# Edits to a nanobody against a bacterial glutathione S-transferase

The binder covers a surface of a bacterial glutathione S-transferase that is made mostly of loops, rich in acidic and aromatic side chains and bordered by a helical segment. The binder is a 126-residue nanobody (VHH), and numbering is sequential along each chain. All structures and outcomes here are computed predictions, untested by experiment.

Target sequence: MTAPFILHIVPRSAWETAQSAGSYRGDTLDTEGFIHCSTVAQVLGPANIRFHGQQDLLLLRIDAGKVRSEIIYEDCYDSGDVFPHIYGLLNLDAVTEVIDFPPNQDGSFSLPSSLRG

Starting binder: EVQLVESGGGLVQPGGSLRLSCAASGFKFSRQAMYWVRQAPGKGLEWVATISNDGGNTYYVDSVKGRFTISRDNAKKSLYLQMNSLRAEDTAVYYCARPKYYLGGTPPSDEESLYRGQGTLVTVSS

The two are predicted to dock like this:
């Protein structure tokens, strides 16, 4: 059985910085202790709430089996759903695909076609 | 139900000090980064300060650095803002805030993204 994948929304510039640094920290590791991730079914929620209208975003496709830091599914925001959280730096060799994630004209997001199938 | 109750505001002269408090209930306070935001008369919400869930990291808008200190007591589910060297431009309603969803270190100014209380008025005037 292949390991499942999880997704992370990131600005292009932050991803470029991570590639130069050799690992990815995200913007919440220092404030919350983990990197926020989503399943395919979950990703549009955070996209539309946090990233509405933002240009130059990427989706990182992450092989959960290659992530060296611990992944914990938990509901820190009382949403009624558990989300995958990476408790530490993300090693870059766990990222299997980097997908452009532009907003629609109204600022909302749609799932890229490559993740539908 | 998420509840946030701010207190400690009042009238103070320029150069004075106030300590704001926030009592939190209805959520896992120790799991959340917490925020102070403020709204001056006729203005939108302005982010003031952020504190990490364990209290180990703090961040401030440039205009308050060196004058304001955010702190928390997770055992008491309480958030604090020590305000020193107050200036007229600090006059605002101050709100304790928690994001409805994760927002990173600096929340957007969009009030639809935040749980906040009723606020506490700080007036800095001679």
């Amino acid at each position: 059985m292949t390991a499942p994948f999880i997704l992370h929304i990131v600005p292009r510039s932050a991803w470029e910085t991570a590639q130069s640094a050799g690992s990815y920290r995200g913007d919440t590791l220092d404030t919350e202790g983990f990197i926020h991730c989503s399943t395919v079914a979950q990703v549009l929620g955070p996209a539309n709430i946090r990233f509405h209208g933002q240009q130059d975003l990427l989706l990182l496709r992450i092989d959960a089996g290659k992530v060296r830091s611990e992944i914990i599914y938990e509901d820190c925001y009382d949403s009624g759903d558990v989300f995958p959280h990476i408790y530490g730096l993300l090693n870059l060799d766990a990222v299997t695909e980097v997908i452009d994630f532009p907003p629609n004209q109204d600022g909302s997001f749609s799932l890229p076609s490559s993740l539908r199938g | 139900e998420v509840q946030l109750v701010e207190s400690g505001g009042g009238l103070v002269q320029p150069g004075g000090s106030l300590r704001l408090s926030c009592a939190a209930s209805g959520f896992k306070f120790s799991r959340q980064a917490m925020y102070w935001v403020r709204q001056a008369p006729g203005k939108g919400l302005e982010w003031v300060a952020t504190i990490s869930n364990d209290g180990g990291n703090t961040y401030y808008v440039d205009s308050v650095k060196g004058r304001f200190t955010i702190s928390r007591d997770n055992a008491k589910k309480s958030l604090y803002l020590q305000m020193n060297s107050l200036r007229a431009e600090d006059t605002a309603v101050y709100y304790c805030a928690r994001p409805k969803y994760y927002l990173g270190g600096t929340p957007p100014s969009d009030e639809e993204s935040l749980y906040r209380g009723q606020g506490t008025l700080v007036t800095v005037s001679s």

In the starting design, the binder's CDR1 meets target E74, C76, Y77 and Y87, while CDR2 lies along the target loop from D30 to E32. CDR3 reaches target H36, Y77 and D78, as well as the helical residues P46, I49 and R50. Each variant is made from the running best and compared with it.

## Y102M

The predicted binding call for Y102M against the target is a loss. Binder Y102, in CDR3, rests against target H36, R50 and Y77, whereas the methionine variant cannot be placed reliably. A flexible side chain probably fills this space less well than a broad ring. The starting design remains the running best.

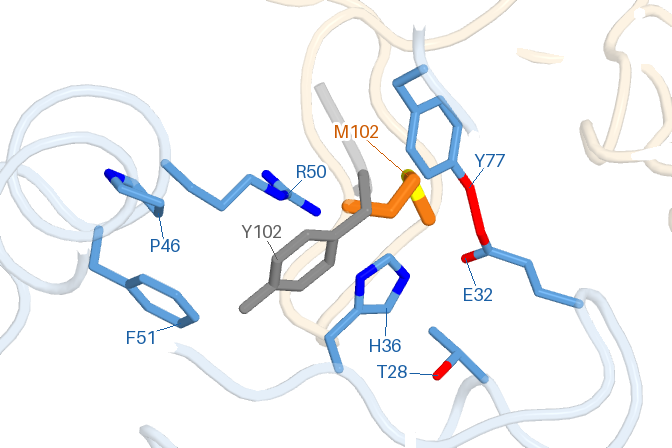
Y102M is shown with target residues including H36, R50 and Y77, with the old side chain gray, the new one orange and the target's residues blue. Each close-up shows one of several predicted models, with close polar atoms joined by dashes; the text counts only contacts that most of the models share.

## K100M

After K100M, the binder is expected to hold on to the target about as tightly as the running best does. The CDR3 lysine only grazes target Y77, while methionine settles against target I49. Binder L103 gains packing against target R50, but binder R98 loses its salt bridge to target D78. These changes may offset each other, and the edit is not kept.

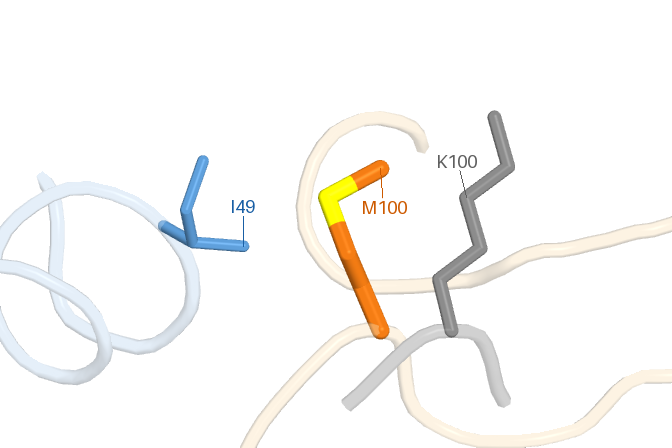
K100M is shown with target I49.

## Q32L

Modelled binding of the target improves after Q32L. In CDR1, glutamine hydrogen-bonds to the backbone of target C76 and lies against target Y77. Leucine keeps only the ring contact, which suggests that a nonpolar partner for the ring is worth more than the hydrogen bond. The salt bridge to target D78 also passes from binder R98 to binder K28. This variant becomes the running best.

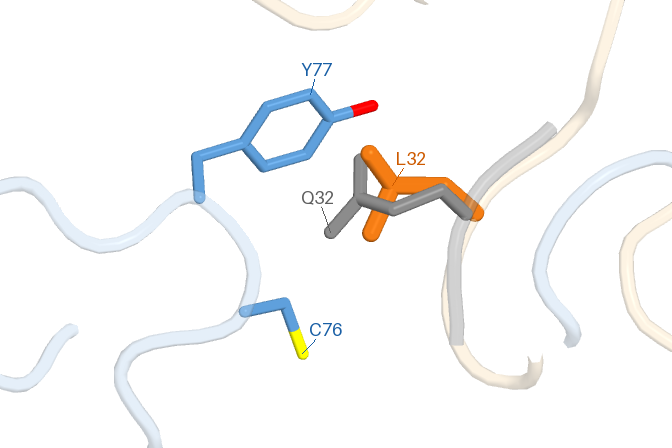
Q32L is shown with target C76 and Y77.

## Y101V and Y102R

Introduced into the running best, Y101V and Y102R produce a loss in predicted binding. Binder Y101 lies on target P46 and I49, while binder Y102 touches target H36 and Y77 and makes a backbone hydrogen bond to target R50. The variant sits differently, with the valine against target Y77 and the arginine lacking a steady partner. Arginine may be unwelcome near the positive target R50, but this variant does not separate the edits. The pair is dropped.

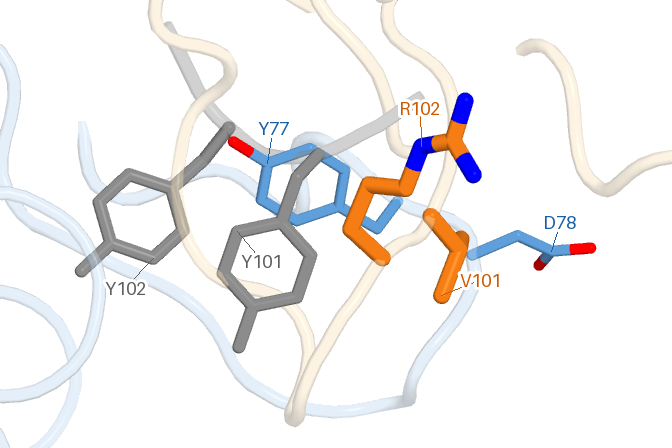
Y101V and Y102R are shown with target Y77 and D78, with the old binder laid onto the new pose.

## G26D and N53R

The computed binding call for G26D with N53R is a large loss. Binder G26, in CDR1, brushes target D78. Binder N53, in CDR2, hydrogen-bonds to the backbone of target T31 and E32 and leans on the latter. The variant has no dependable placement. Repulsion between aspartates or crowding by the long arginine could be responsible, and neither edit is kept.

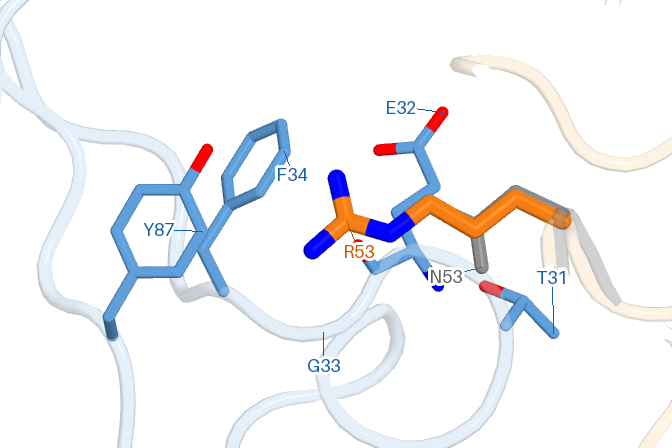
N53R is shown with target T31, E32, G33, F34 and Y87, with the variant laid onto the earlier design's pose.

## L32Q and S52G

After L32Q and S52G, the binder is predicted to hold the target far more loosely than the running best does. The edits remove the leucine that meets target Y77 and the CDR2 serine that meets target T31, and the binding geometry becomes uncertain. L32Q reverses an earlier gain, so it plausibly accounts for part of the loss. The running best is unchanged.

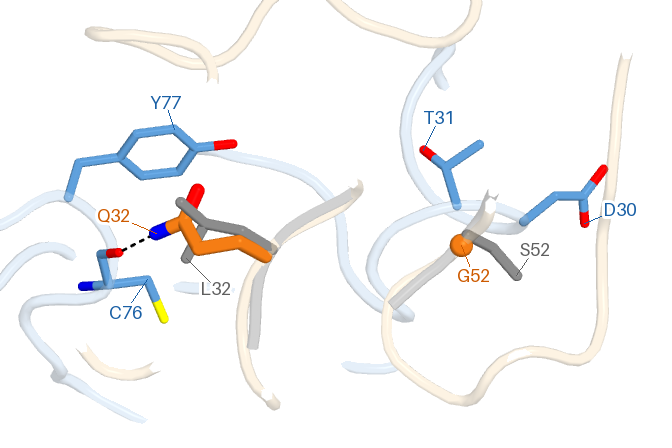
L32Q and S52G are shown with target D30, T31, C76 and Y77.

## K28S

Predicted binding deteriorates after K28S. The CDR1 lysine forms a salt bridge with target D78 and a hydrogen bond to the backbone of target D75, whereas serine hardly reaches D78. Elsewhere, binder R31 loses its hydrogen bond to target Y87, and binder R98 gains one to the backbone of target Y77. A long, positive side chain appears to suit this acidic loop, and K28 stays.

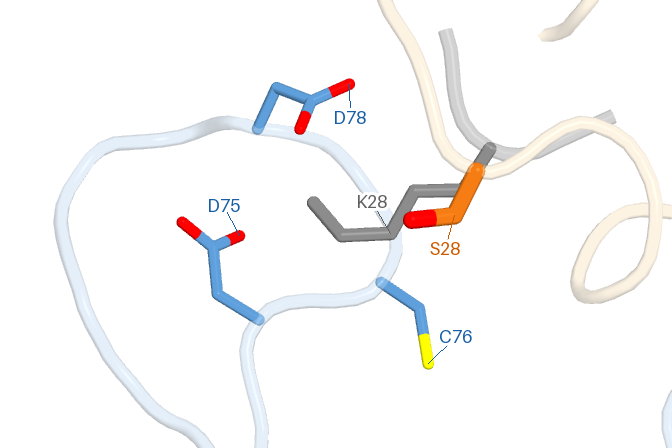
K28S is shown with target D75, C76 and D78.

## S52G

Introduced alone into the running best, S52G produces a loss in modelled binding. Glycine has no side chain to set against target T31, and the variant finds no well-defined position. Lost packing or a more flexible CDR2 could explain this. The loss is smaller than when L32Q accompanies the edit, and the serine is retained.

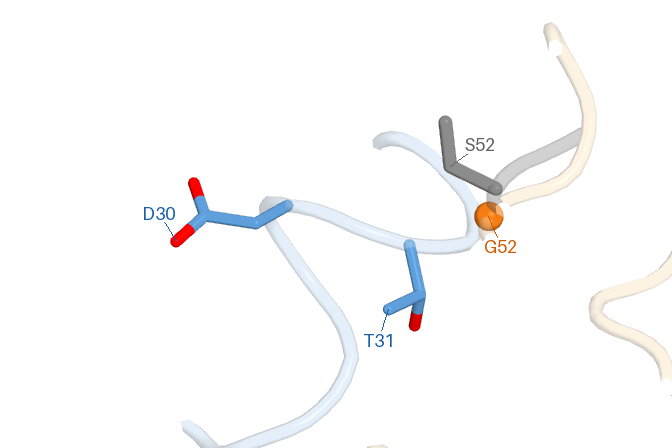
S52G is shown with target D30 and T31.

## S52F

The predicted binding call for S52F is a large loss. A bulky ring replaces the serine that sits against target T31, and no reliable complex emerges. Since glycine also fares worse, the position seems to need a side chain but to have room only for a small one. The edit is dropped.

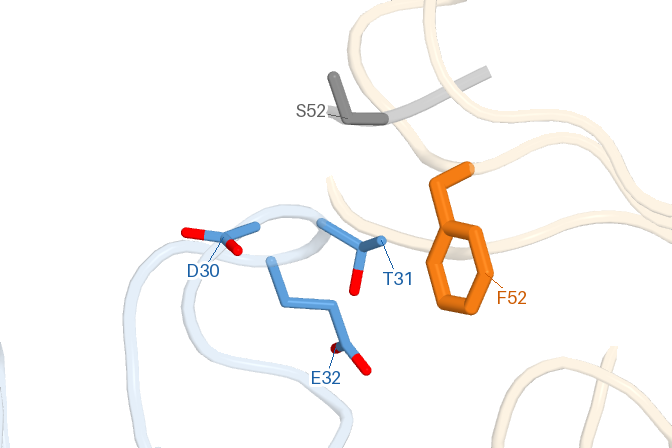
S52F is shown with target D30, T31 and E32.

## N53S

After N53S, the binder is expected to hold the target more loosely than the running best does. Serine keeps the backbone-to-backbone hydrogen bond with target T31 and adds another bond to that residue's backbone. However, it gives up asparagine's hydrogen bond and packing with target E32, probably because it is too short. New packing of binder Y102 against target R50 does not appear to compensate, and N53 stays.

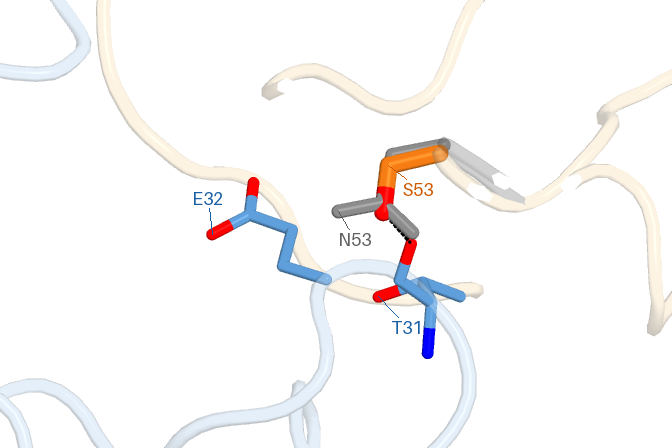
N53S is shown with target T31 and E32.

## L32F and Y102F

Computed binding deteriorates sharply after L32F and Y102F. Binder L32 and Y102 both touch target Y77, and Y102 also engages target H36 and R50. The variant's placement is too uncertain to assign new contacts. Extra bulk at binder position 32 or the missing hydroxyl at 102 may matter, but neither is isolated. The pair is not kept.

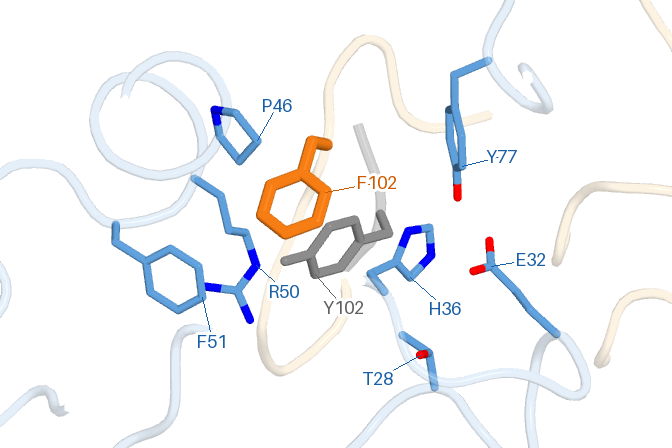
Y102F is shown with target residues including H36, R50 and Y77, with the variant laid onto the earlier design's pose.

## F27Y and D110N

Introduced into the running best, F27Y and D110N produce a gain in predicted binding. Binder position 27, in CDR1, only skims target D78 with either ring. In CDR3, D110 has no steady target partner, whereas asparagine, whose amide can donate a hydrogen bond, binds the backbone of target I49.

Binder A33 gains packing against target T31 and E32 and a backbone hydrogen bond to E32. Meanwhile, binder K28 loses its bonds to target D75 and D78, and binder Y102 leaves target Y77. The asparagine contact is a plausible contributor, but the credit belongs to the pair. Both edits join Q32L in the running best.

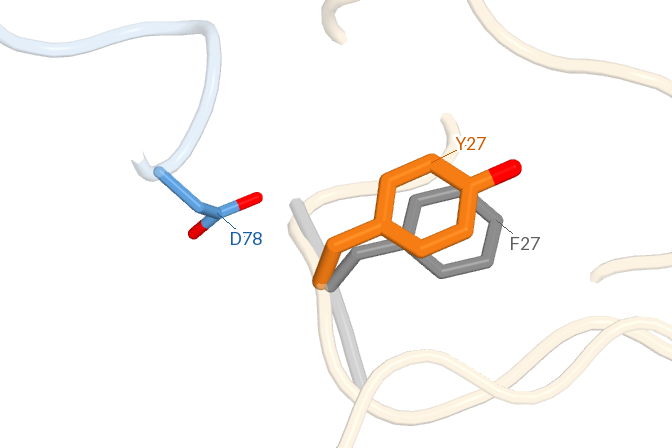
F27Y is shown with target D78.

## A33E and Y101F

The modelled binding call for A33E with Y101F is a large loss. Binder A33, in CDR1, nestles against target T31 and E32, and binder Y101 covers target G45, P46, I49 and F83. The variant cannot be positioned with confidence. A larger, negative side chain beside target E32 is a likely burden, although loss of the tyrosine hydroxyl may contribute. Both edits are dropped.

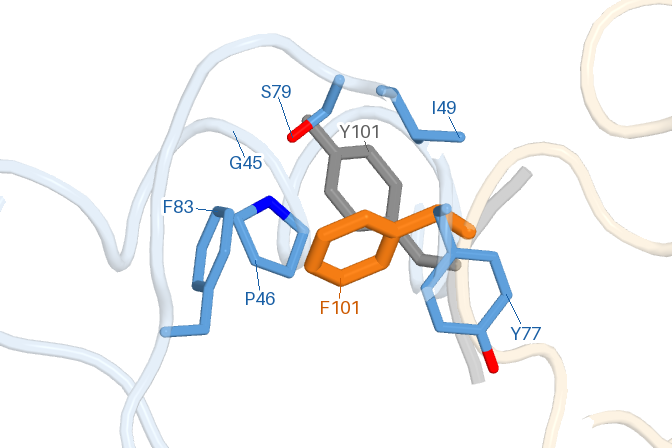
Y101F is shown with target residues including G45, P46, I49 and F83.

## N53S in the design carrying F27Y and D110N

After N53S, this binder is predicted to hold the target far more loosely than the running best does. Serine again bonds to the backbone of target T31 and abandons target E32. The penalty is larger than before, a difference that the contacts do not explain. Asparagine is retained.

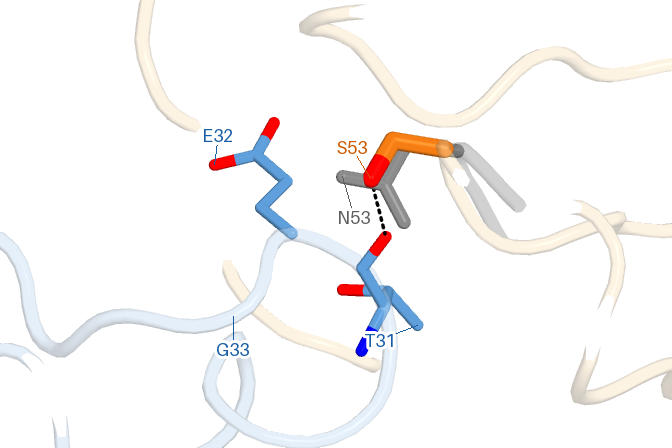
N53S is shown with target T31, E32 and G33.

## N53S and L103P

Predicted binding deteriorates greatly after N53S and L103P. Serine keeps only the backbone-to-backbone bond with target T31. In CDR3, L103 lies against target R50 and bonds to it through the backbone, while proline, which has no backbone NH, instead touches target T28, E32 and H36.

Binder Y27 and K28 gain contacts along target D75 to Y77, but binder R98 loses target Y77 and D78, and binder A33 loses target T31. Because N53S alone gives a large loss, proline's own effect is unclear. The running best is unchanged.

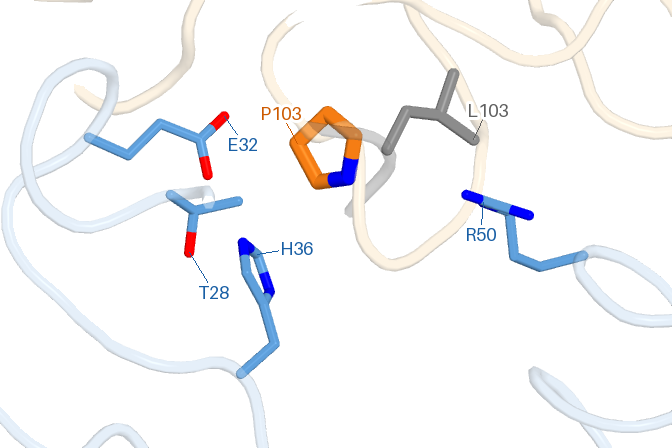
L103P is shown with target T28, E32, H36 and R50.

## Y101V

Introduced alone into the running best, Y101V produces a gain in computed binding. Tyrosine spreads over target G45, P46, I49 and F83, whereas valine fits against target I49 and R50. Binder Y102 gains packing against target P46 and Y77, although binder A33 loses target T31.

The compact valine may give its aromatic neighbour room to settle. The result also points to Y102R as the cause of the earlier paired loss, though the surrounding design differs. This variant becomes the running best.

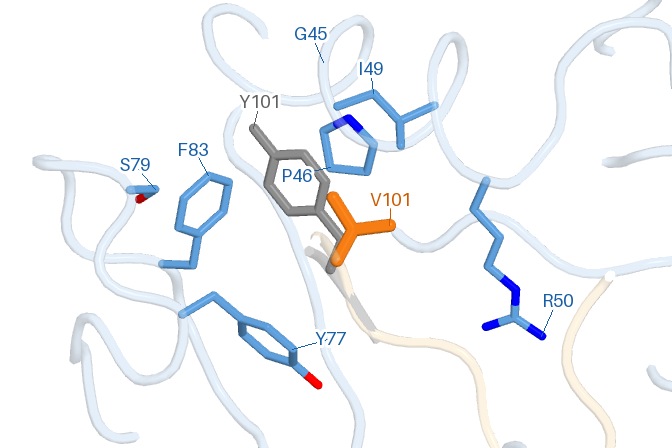
Y101V is shown with target residues including P46, I49, R50 and F83.

## G104D

The predicted binding call for G104D is a large loss. This CDR3 glycine lightly touches target D27, T28, T31 and R50, and the aspartate variant has no trustworthy placement. An added side chain may crowd the site, repel target D27 or strain the binder's loop. The edit is not kept.

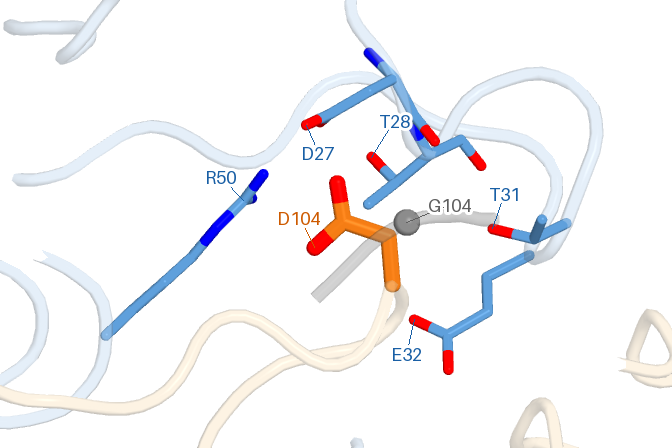
G104D is shown with target D27, T28, T31, E32 and R50, with the variant laid onto the earlier design's pose.

## The design with F27Y, Q32L, Y101V and D110N

The best design overall carries F27Y, Q32L, Y101V and D110N. Its predicted binding is far better than that of the start, and its interface is modelled with confidence.

Final binder: EVQLVESGGGLVQPGGSLRLSCAASGYKFSRLAMYWVRQAPGKGLEWVATISNDGGNTYYVDSVKGRFTISRDNAKKSLYLQMNSLRAEDTAVYYCARPKVYLGGTPPSNEESLYRGQGTLVTVSS

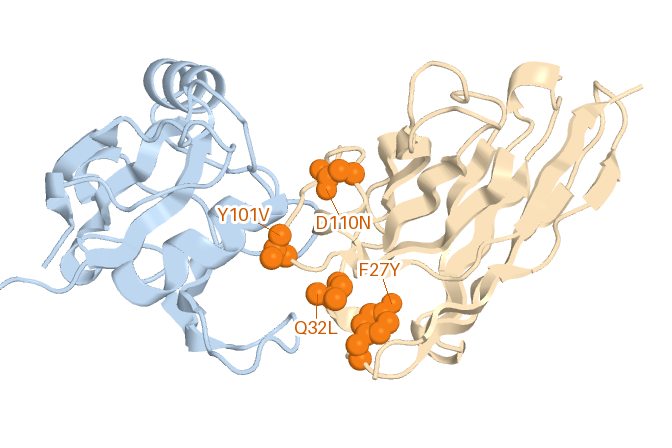
The whole final complex is shown with the target pale blue, the binder pale orange and the side chains that differ from the start as orange spheres.

## What this target wants from a binder

The predictions favor nonpolar packing around target Y77, supplied by binder L32, P99 and Y102. That tyrosine also reaches target T28, H36, P46, R50 and F51, and every variant that replaces it fares worse. Beside it, a compact hydrophobic V101 suits target I49 and R50, and binder L103 adds packing and a backbone hydrogen bond to R50.

Along target D30 to E32, the predictions favor a close fit, with a small serine at binder position 52 and an asparagine at 53 that reaches target E32. Binder A33, N57 and Y59 support this patch. At the acidic edge, positive side chains are favored, with binder K28 pairing with target D78 and binder R31 with target E74. Binder Y27 and N110 are supported only as a pair, and neither makes a steady contact in the final complex.

The predictions argue against removing or greatly enlarging the side chain at binder position 52, shortening 28 or 53 to serine, and replacing G104 with aspartate. Acidic residues at binder positions 26 and 33, which face acidic target residues, also look unfavorable, although that evidence comes only from combined edits.